# Design note: a nanobody against a response regulatory domain from Roseivirga

## The surface and the starting binder

The surface covered by the binder is strongly acidic along one helix, with a second helix and a neighbouring strand supplying nonpolar and aromatic patches. It belongs to a response regulatory domain-containing protein from Roseivirga, and the sequence used may be a single domain of it. Such domains commonly act as switches in bacterial signalling.

Every structure and every outcome below was computed by a structure prediction model; none has been tested in the laboratory.

Target sequence: MLIGKQTPLNDTLLEALKIFMPNARLVSPRSFLAPDFMTGHSSAVVFVNLTDLTNEESDILTKLRTQFPGVKIVGMHTFMVPQMKDQILNRGFDAYLSFFDFSDDIEEVLESFGVYS

Starting nanobody sequence: QVQLVESGGGLVQTGDSLRLSCAASGRTSRLSAMGWFRQAPGKERELVAAIRLSSGITYYADFAKGRFTISRDNAKNMLYLRMSSLKPEDTAVYYCAARRVPLRRLGADNFSYWGQGTQVTVSS

Modelled complex:
């Protein structure tokens, strides 16, 4: 699952994710936080486009940790923000990626999580 | 893409100090963390110390706290482990490790680049 706004950037990222996770889908932050949100699949890995958030991050992380046991959560920006790497990890994300480096780095992340087949 | 070469291992006596060095070469600019791991015969590889390269924040295993110091020379792409008050139980092969992707956890499974190791033997 990719949590982010309905944008051409996230549509492109979603297609790249589908190479590794064919059932990946894009869900807006508002839709994910809705009380009636239904997941069609158990997600082992969730990607969050941090650029698309204003005030939703804490609520998204709380819902993921309480309702998706064992989930790995990846924070994302369009470009890597070097001064924020450790801050993002300390906020509870299991990894931090950029869209720019996605194709180079995604296999290492999935392998580290034990979800690469 | 990244090569790691350890040096500085050897035979020392209980109570001695030793400094391990790790030379990193290749595409080192994208590394997010480096660390030292050790493996004694018949045991699993274990974290000794790690450093996050963007912040300089360090982590130590409990057995290393107060005795070992991890440090880095950014200009030379060198990682160091200064070990003091060495004990026979510190006898192991010591490995330099690195990773590119920013990952929260620092276990061995989260490092992608490894040196060949340097033997440290501490006699009683």
């Amino acid at each position: 699952m990719l949590i982010g706004k309905q944008t051409p950037l996230n549509d492109t990222l979603l297609e790249a994710l589908k190479i590794f996770m064919p059932n990946a889908r894009l869900v807006s932050p508002r839709s994910f936080l809705a009380p009636d949100f239904m997941t069609g699949h158990s997600s082992a890995v969730v990607f969050v486009n941090l650029t698309d958030l204003t005030n939703e991050e804490s609520d998204i992380l709380t819902k993921l940790r309480t309702q998706f046991p064992g989930v790995k959560i990846v924070g994302m920006h369009t470009f890597m923000v070097p001064q924020m790497k450790d801050q993002i990890l300390n906020r509870g994300f299991d990894a931090y990626l950029s869209f720019f480096d996605f194709s180079d780095d995604i296999e290492e992340v999935l392998e580290s999580f034990g979800v690469y087949s | 893409q990244v090569q790691l070469v350890e040096s500085g291992g050897g035979l020392v006596q209980t109570g001695d100090s030793l400094r391990l060095s790790c030379a990193a070469s290749g595409r080192t600019s994208r590394l997010s963390a480096m660390g030292w791991f050790r493996q004694a015969p018949g045991k699993e590889r274990e974290l000794v110390a790690a450093i996050r390269l963007s912040s300089g924040i360090t982590y130590y295993a409990d057995f290393a706290k107060g005795r070992f110091t991890i440090s880095r020379d950014n200009a030379k792409n060198m990682l160091y482990l200064r070990m003091s008050s060495l004990k026979p139980e510190d006898t192991a092969v010591y490995y330099c490790a690195a990773r590119r992707v920013p990952l929260r956890r620092l276990g061995a499974d989260n490092f992608s680049y490894w040196g060949q190791g340097t033997q440290v033997t501490v006699s009683s």

Residues are numbered sequentially along each chain, not by an antibody scheme. In the starting model, the binder's Arg30 (CDR1) and Arg100 (CDR3) faced the target's acidic helix, which carries Asp101, Asp104, Asp105 and Glu108. Arg52 and Ser55 (CDR2) met the target's Asp86. The rest of CDR3 ran from Val101, against Asp105, Glu108 and Val109, through Pro102 at Lys85 and Tyr96 and Leu103 at Ala95, to Arg104 at Leu89 and Asp94. Each design below was compared with the current lead, which at first was this starting binder.

## L103G

The L103G variant was predicted to bind the target worse, and the starting binder remained the lead. Leu103, in CDR3, had rested against the target's Ala95. The model gave no dependable placement for Gly103, so its new contacts cannot be read. Glycine has no side chain to offer a nonpolar neighbour, which may be why the change cost binding.

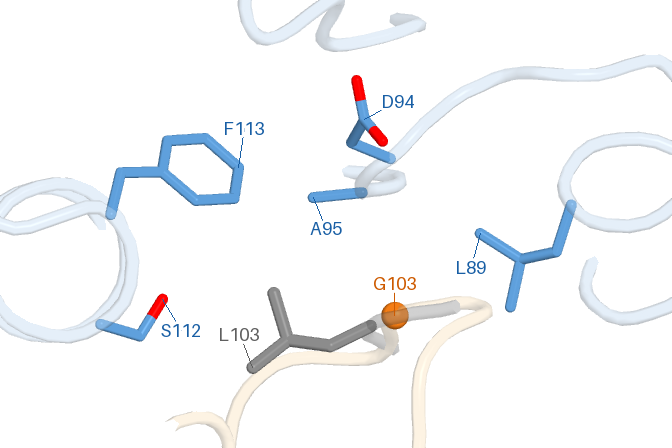
Close-up of L103G, with the old side chain in gray, the new one in orange and target residues in blue, including Ala95, Leu89 and Phe113. These views use one predicted model apiece and draw its polar contacts as dashes; the discussion ignores those that don't recur across predictions.

## R100K and D109F

The predicted binding call for R100K with D109F was a loss, and the lead stayed put. Arg100 had formed salt bridges with the target's Asp105 and Glu108 and a hydrogen bond to the backbone of Asp104. Asp109, also in CDR3, had only grazed the target's Ser112. Lysine keeps the positive charge but not arginine's broad, multiply bonding head group, a possible handicap here. With no reliable pose and two changes together, the loss cannot be assigned to either.

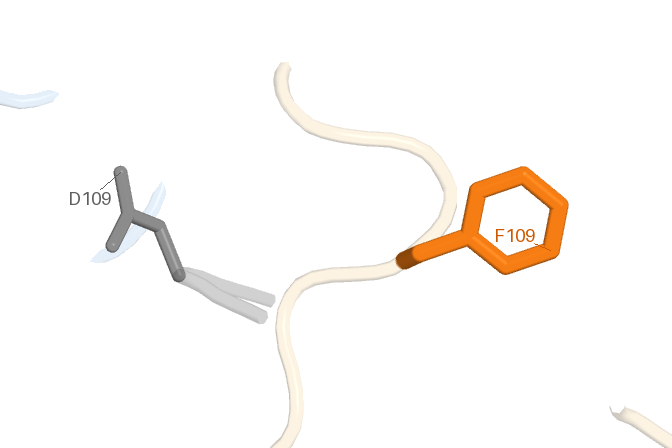
Close-up of D109F, with the variant laid onto the earlier design's pose and no target residue close enough to be drawn.

## V101I

Carrying V101I, the binder was predicted to attach to the target more firmly, and this design became the current lead. Both Val101 and its replacement Ile101 lay against the target's Asp105, Glu108 and Val109. Elsewhere, Arg100 lost its hydrogen bond to the backbone of Asp104. The contacts therefore do not show where the gain came from; a slightly larger nonpolar surface beside Val109 may have contributed.

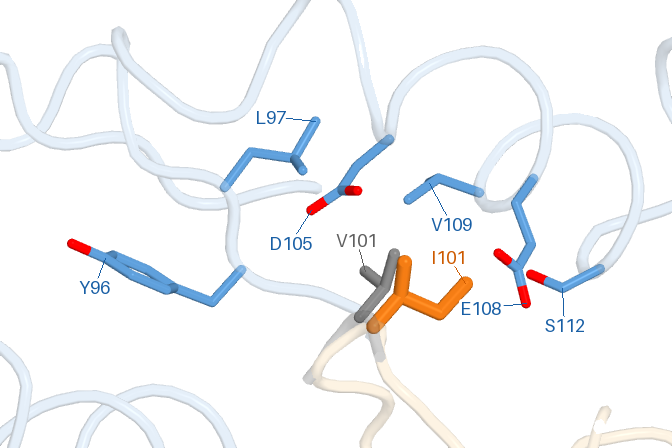
Close-up of V101I, with target residues Asp105, Glu108 and Val109 among those drawn.

## S54I and I101S

Introduced together into this binder, S54I and I101S were predicted to be a severe setback for binding, and the V101I design remained the lead. Ser54, in CDR2, had made only marginal contact with the target's Pro82, Gln83 and Asp86, whereas Ile101 had lain against Asp105, Glu108 and Val109. Serine is small and polar, so it probably served poorly beside Val109. The variant's pose was unreliable, and the share of the loss due to Ile54 is unknown.

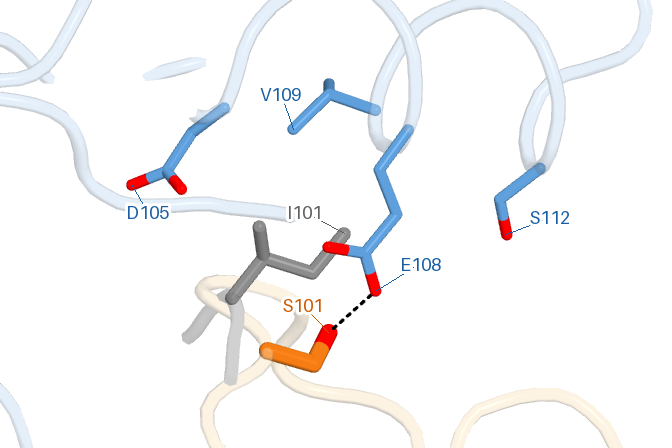
Close-up of I101S, with target residues Asp105, Glu108, Val109 and Ser112 drawn.

## L103V

I'd call L103V a clear loser for binding the target, as predicted: the drop was large, and the lead did not change. Leu103 still rested on the target's Ala95. Valine is also nonpolar but shorter, so reduced reach is one possible reason. The model settled on no trustworthy position for it, so the contacts offer no confirmation.

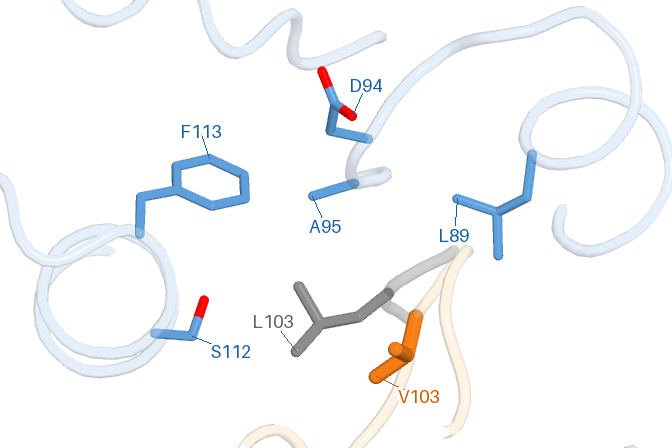
Close-up of L103V, with the variant laid onto the earlier design's pose and target residues Ala95, Leu89 and Phe113 among those drawn.

## I101L

The I101L variant was predicted to bind the target far worse, and Ile101 was kept. Isoleucine had been in contact with the target's Asp105, Glu108 and Val109. Leucine has the same size and similar greasiness but branches at a different point, which suggests that side-chain shape matters here as well as bulk. No dependable pose was available to test that idea.

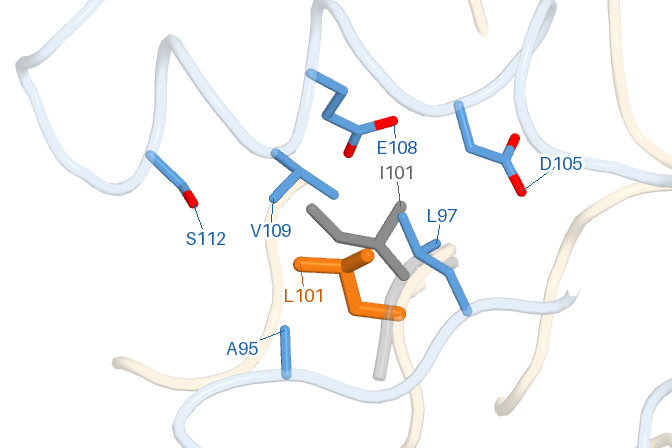
Close-up of I101L, with target residues Asp105, Glu108 and Val109 among those drawn.

## N110Y

The predicted binding call for N110Y was no change, so the lead was retained. Asn110, in CDR3, had hardly met the target's Ser112; Tyr110 lay properly against it. A large aromatic ring beside one small polar residue probably had little to gain from the contact.

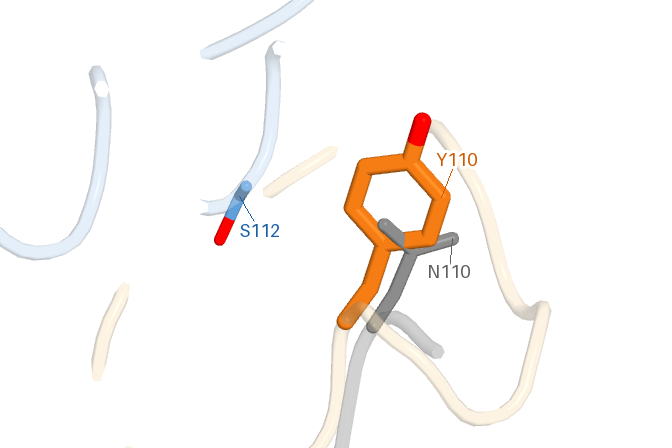
Close-up of N110Y, with the target's Ser112 drawn.

## I57E and S112K

Carrying I57E and S112K, the binder was predicted to attach to the target more firmly, and the pair was carried forward as the new lead. Ile57, in CDR2, had only skimmed the target's Asn90; Glu57 formed a hydrogen bond with it, though near the like-charged Asp86. The binder's Ser112, in CDR3, had hydrogen-bonded to the target's Glu108, and Lys112 lay against that same residue. Lysine's positive charge suits an acidic neighbour, but the two changes were never separated. Ile101 lost its contact with Val109.

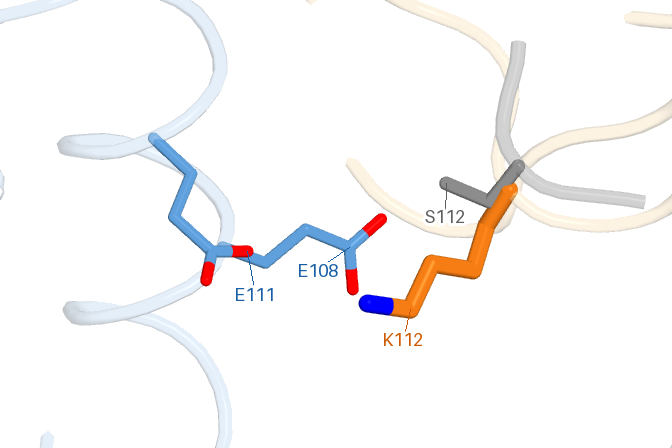
Close-up of S112K, with target residues Glu108 and Glu111 drawn.

## L103V on the new lead

Introduced into this updated binder, L103V was predicted to be a large setback for binding, and the lead stood. Leu103 had again been resting on the target's Ala95, and again the valine variant had no reliable pose. The result matched the earlier attempt, and the shorter side chain remains only a possible explanation.

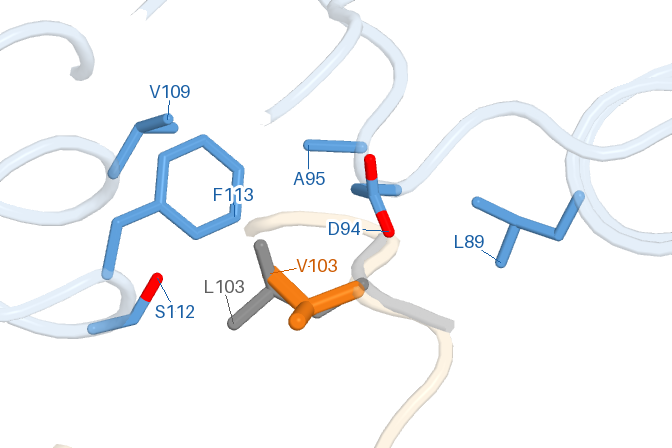
Close-up of L103V on the updated binder, with target residues Ala95, Val109 and Phe113 among those drawn.

## R100N and L103S

I'd call R100N with L103S a heavy loser for binding the target, on the model's prediction, and neither change was kept. Arg100 had held a salt bridge with the target's Asp105, and Leu103 had touched Ala95. Asparagine carries no charge to pair with an aspartate, and serine is a poor nonpolar partner, so both may have hurt. The pose was too uncertain to divide the blame.

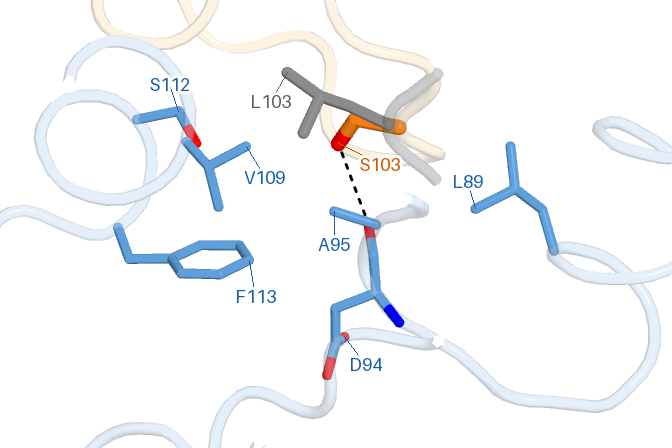
Close-up of L103S, with target residues Ala95, Leu89 and Phe113 among those drawn.

## P102E

The P102E variant was predicted to bind the target worse, and Pro102 stayed in the lead. Glu102 kept the contacts with the target's Lys85 and Tyr96, including the backbone pairing with Tyr96, and added a salt bridge to Lys85. It also brought negative charge close to Asp86, a likely penalty. In CDR2, Arg52 lost its contact with Leu89 and its hydrogen bond to Asn90, while Ser54 lost one to the backbone of Pro82. Those losses apparently outweighed new contacts made by Arg100, Ile101 and Leu103.

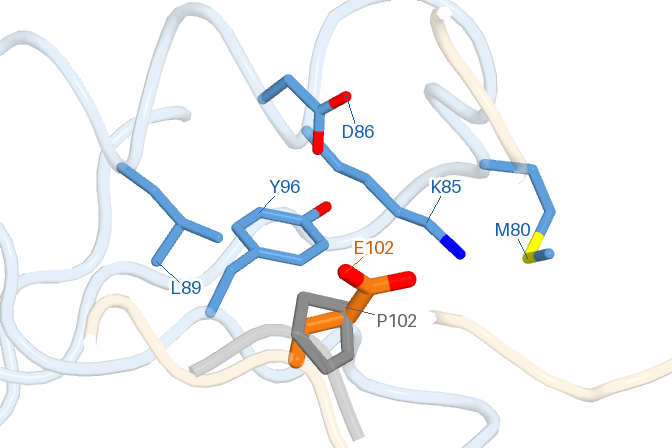
Close-up of P102E, with target residues Lys85, Asp86 and Tyr96 among those drawn.

## R52K and K112R

The predicted binding call for R52K with K112R was a large loss, and the lead was unchanged. Arg52 had lain against the target's Asp86 and Leu89 and hydrogen-bonded to Asn90; Lys112 had lain against Glu108. Both changes preserved positive charge, so charge alone does not account for the result. Lysine's narrower head group may have replaced arginine poorly at position 52, but the pair was not separated and the pose was unreliable.

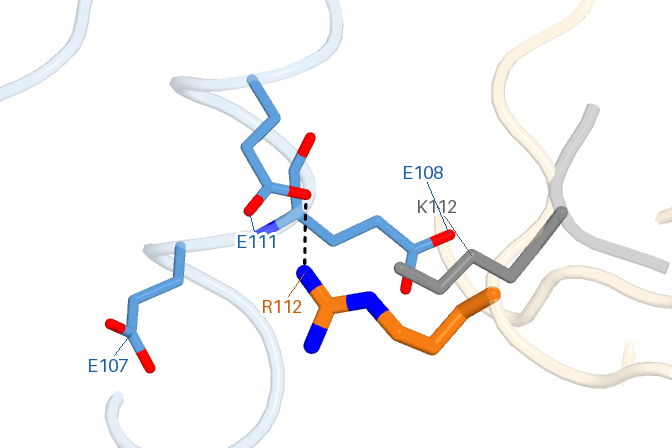
Close-up of K112R, with target residues Glu107, Glu108 and Glu111 drawn.

## P102A

Carrying P102A, the binder was predicted to attach to the target more firmly, and it became the new lead. Ala102 kept everything Pro102 had: contact with the target's Lys85 and Tyr96, and the backbone pairing with Tyr96. Ile101 regained Val109, and Leu103 reached Phe113. Those two contacts had also appeared with P102E, which fared worse, so they cannot be the whole explanation. Alanine is small and uncharged, and may simply have fitted with less disturbance.

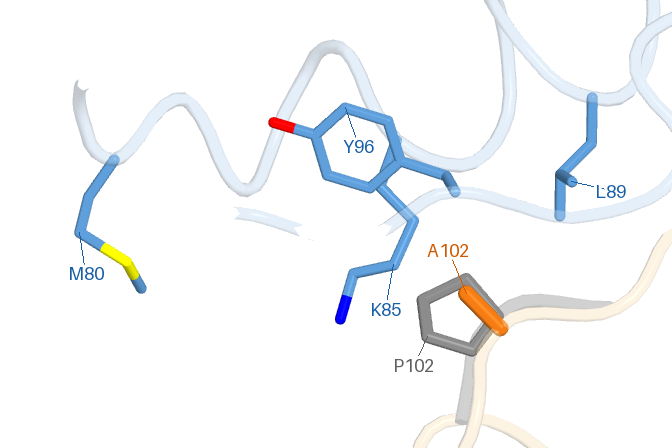
Close-up of P102A, with target residues Lys85, Leu89 and Tyr96 among those drawn.

## L103V on the P102A lead

Introduced into this binder, L103V was predicted to be a neutral change for binding, and Leu103 was kept. Val103 held on to the target's Ala95 but lost Phe113, consistent with a shorter side chain. Arg105 also moved away from the like-charged Lys72, which may have offset some of the cost. Why valine was tolerated here and not before is not clear from the contacts.

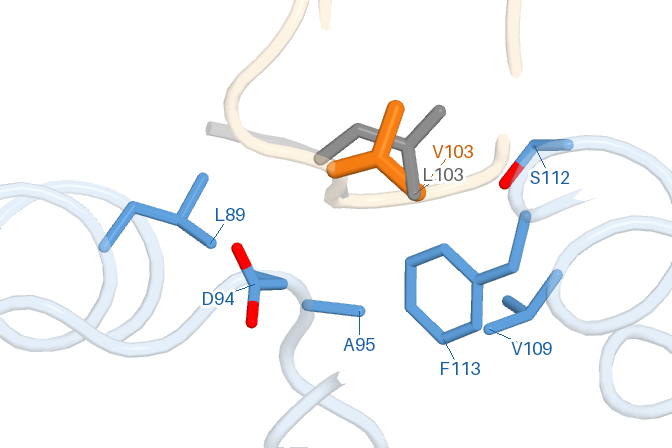
Close-up of L103V on the P102A design, with target residues Ala95 and Phe113 among those drawn.

## R100Y

I'd call R100Y neutral for binding the target, as predicted, and the lead kept its arginine. Arg100 had formed a salt bridge with the target's Asp105 and a hydrogen bond to the backbone of Asp104; Tyr100 only brushed Asp105. Lys112 lost its salt bridge with Glu108 as well. Arg30, however, gained one with Asp105, which may have made up part of the missing charge pairing.

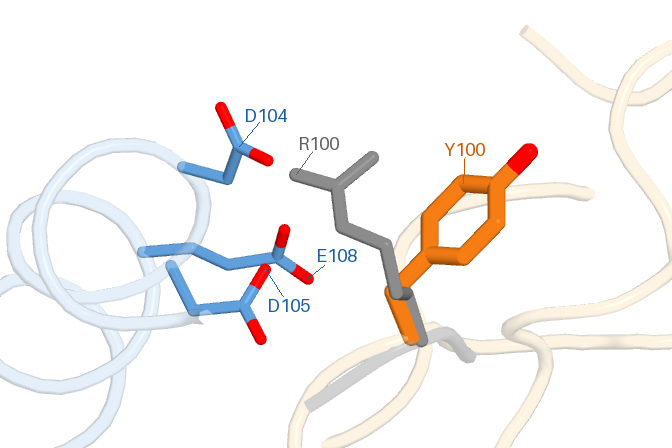
Close-up of R100Y, with target residues Asp104, Asp105 and Glu108 drawn.

## R52D and S55T

The variant with R52D and S55T was predicted to bind the target far worse, and the lead held. Arg52 had lain against the target's Asp86 and Leu89 and hydrogen-bonded to Asn90. Ser55 had hydrogen-bonded to Asp86 through both its backbone and its side chain. Aspartate at position 52 would put negative charge near Asp86, a probable source of repulsion. The effect of Thr55 cannot be isolated, and the pose was not dependable.

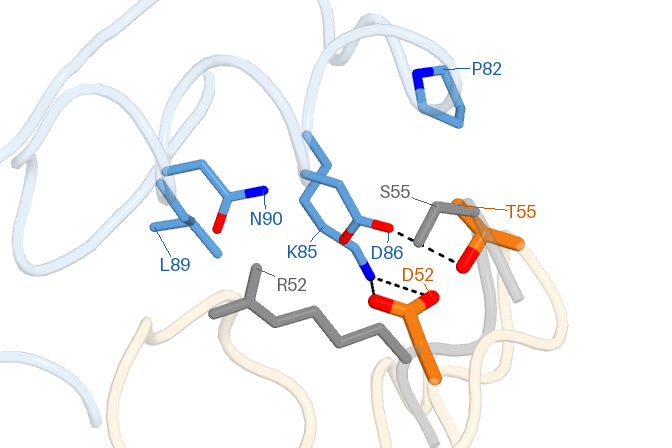
Close-up of R52D and S55T, with target residues Asp86, Leu89 and Asn90 among those drawn.

## A102P and R105D

The predicted binding call for A102P with R105D was a loss, and neither change was adopted. Pro102 made the same contacts with the target's Lys85 and Tyr96 as Ala102 had. Arg105 had sat near the like-charged Lys72, yet Asp105 in the binder found no lasting partner. Restoring proline would be expected to give up the earlier gain from alanine, so the pair leaves the effect of Asp105 unresolved.

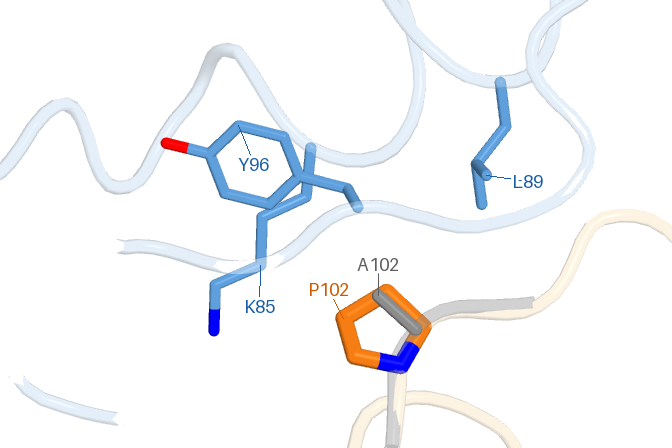
Close-up of A102P, with target residues Lys85, Leu89 and Tyr96 drawn.

## The final design

The best design overall was the P102A lead, which combined I57E, V101I, P102A and S112K. It was predicted to bind far better than the starting binder, with moderate confidence in the modelled interface.

Final nanobody sequence: QVQLVESGGGLVQTGDSLRLSCAASGRTSRLSAMGWFRQAPGKERELVAAIRLSSGETYYADFAKGRFTISRDNAKNMLYLRMSSLKPEDTAVYYCAARRIALRRLGADNFKYWGQGTQVTVSS

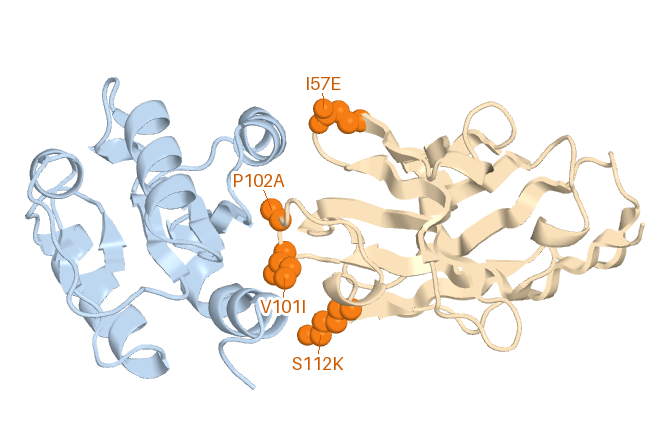
The whole final complex, with the target in pale blue, the binder in pale orange and the side chains that differ from the start as orange spheres.

## What this target wants from a binder

The predictions favor positive charge facing the acidic helix. Arg30 and Arg100 supplied it at Asp101, Asp104 and Asp105, though Arg30 was never varied and tyrosine at position 100 was tolerated. Lys112 suited Glu108, but its gain arrived together with Glu57, so neither can be credited alone.

Position 101 favored isoleucine against Val109 and its acidic neighbours. Valine was weaker and leucine much weaker; serine was tried only alongside another change. Position 102 favored small, uncharged alanine over proline or glutamate beside Lys85 and Tyr96. At position 103, leucine was the safest nonpolar choice near Ala95 and Phe113: glycine fared worse, while valine fared far worse twice and was neutral once.

In CDR2, Arg52 and Ser55 appeared well matched to Asp86, Leu89 and Asn90. Both designs that replaced Arg52 were much worse, but each carried a second change, so the case for arginine is strong rather than settled. The main things to avoid are added negative charge near Asp86, although Glu57 was accepted there within a successful pair, and small or polar side chains where CDR3 meets the nonpolar patches. Extra contact alone is a poor guide: Tyr110 gained one at Ser112 with no predicted benefit.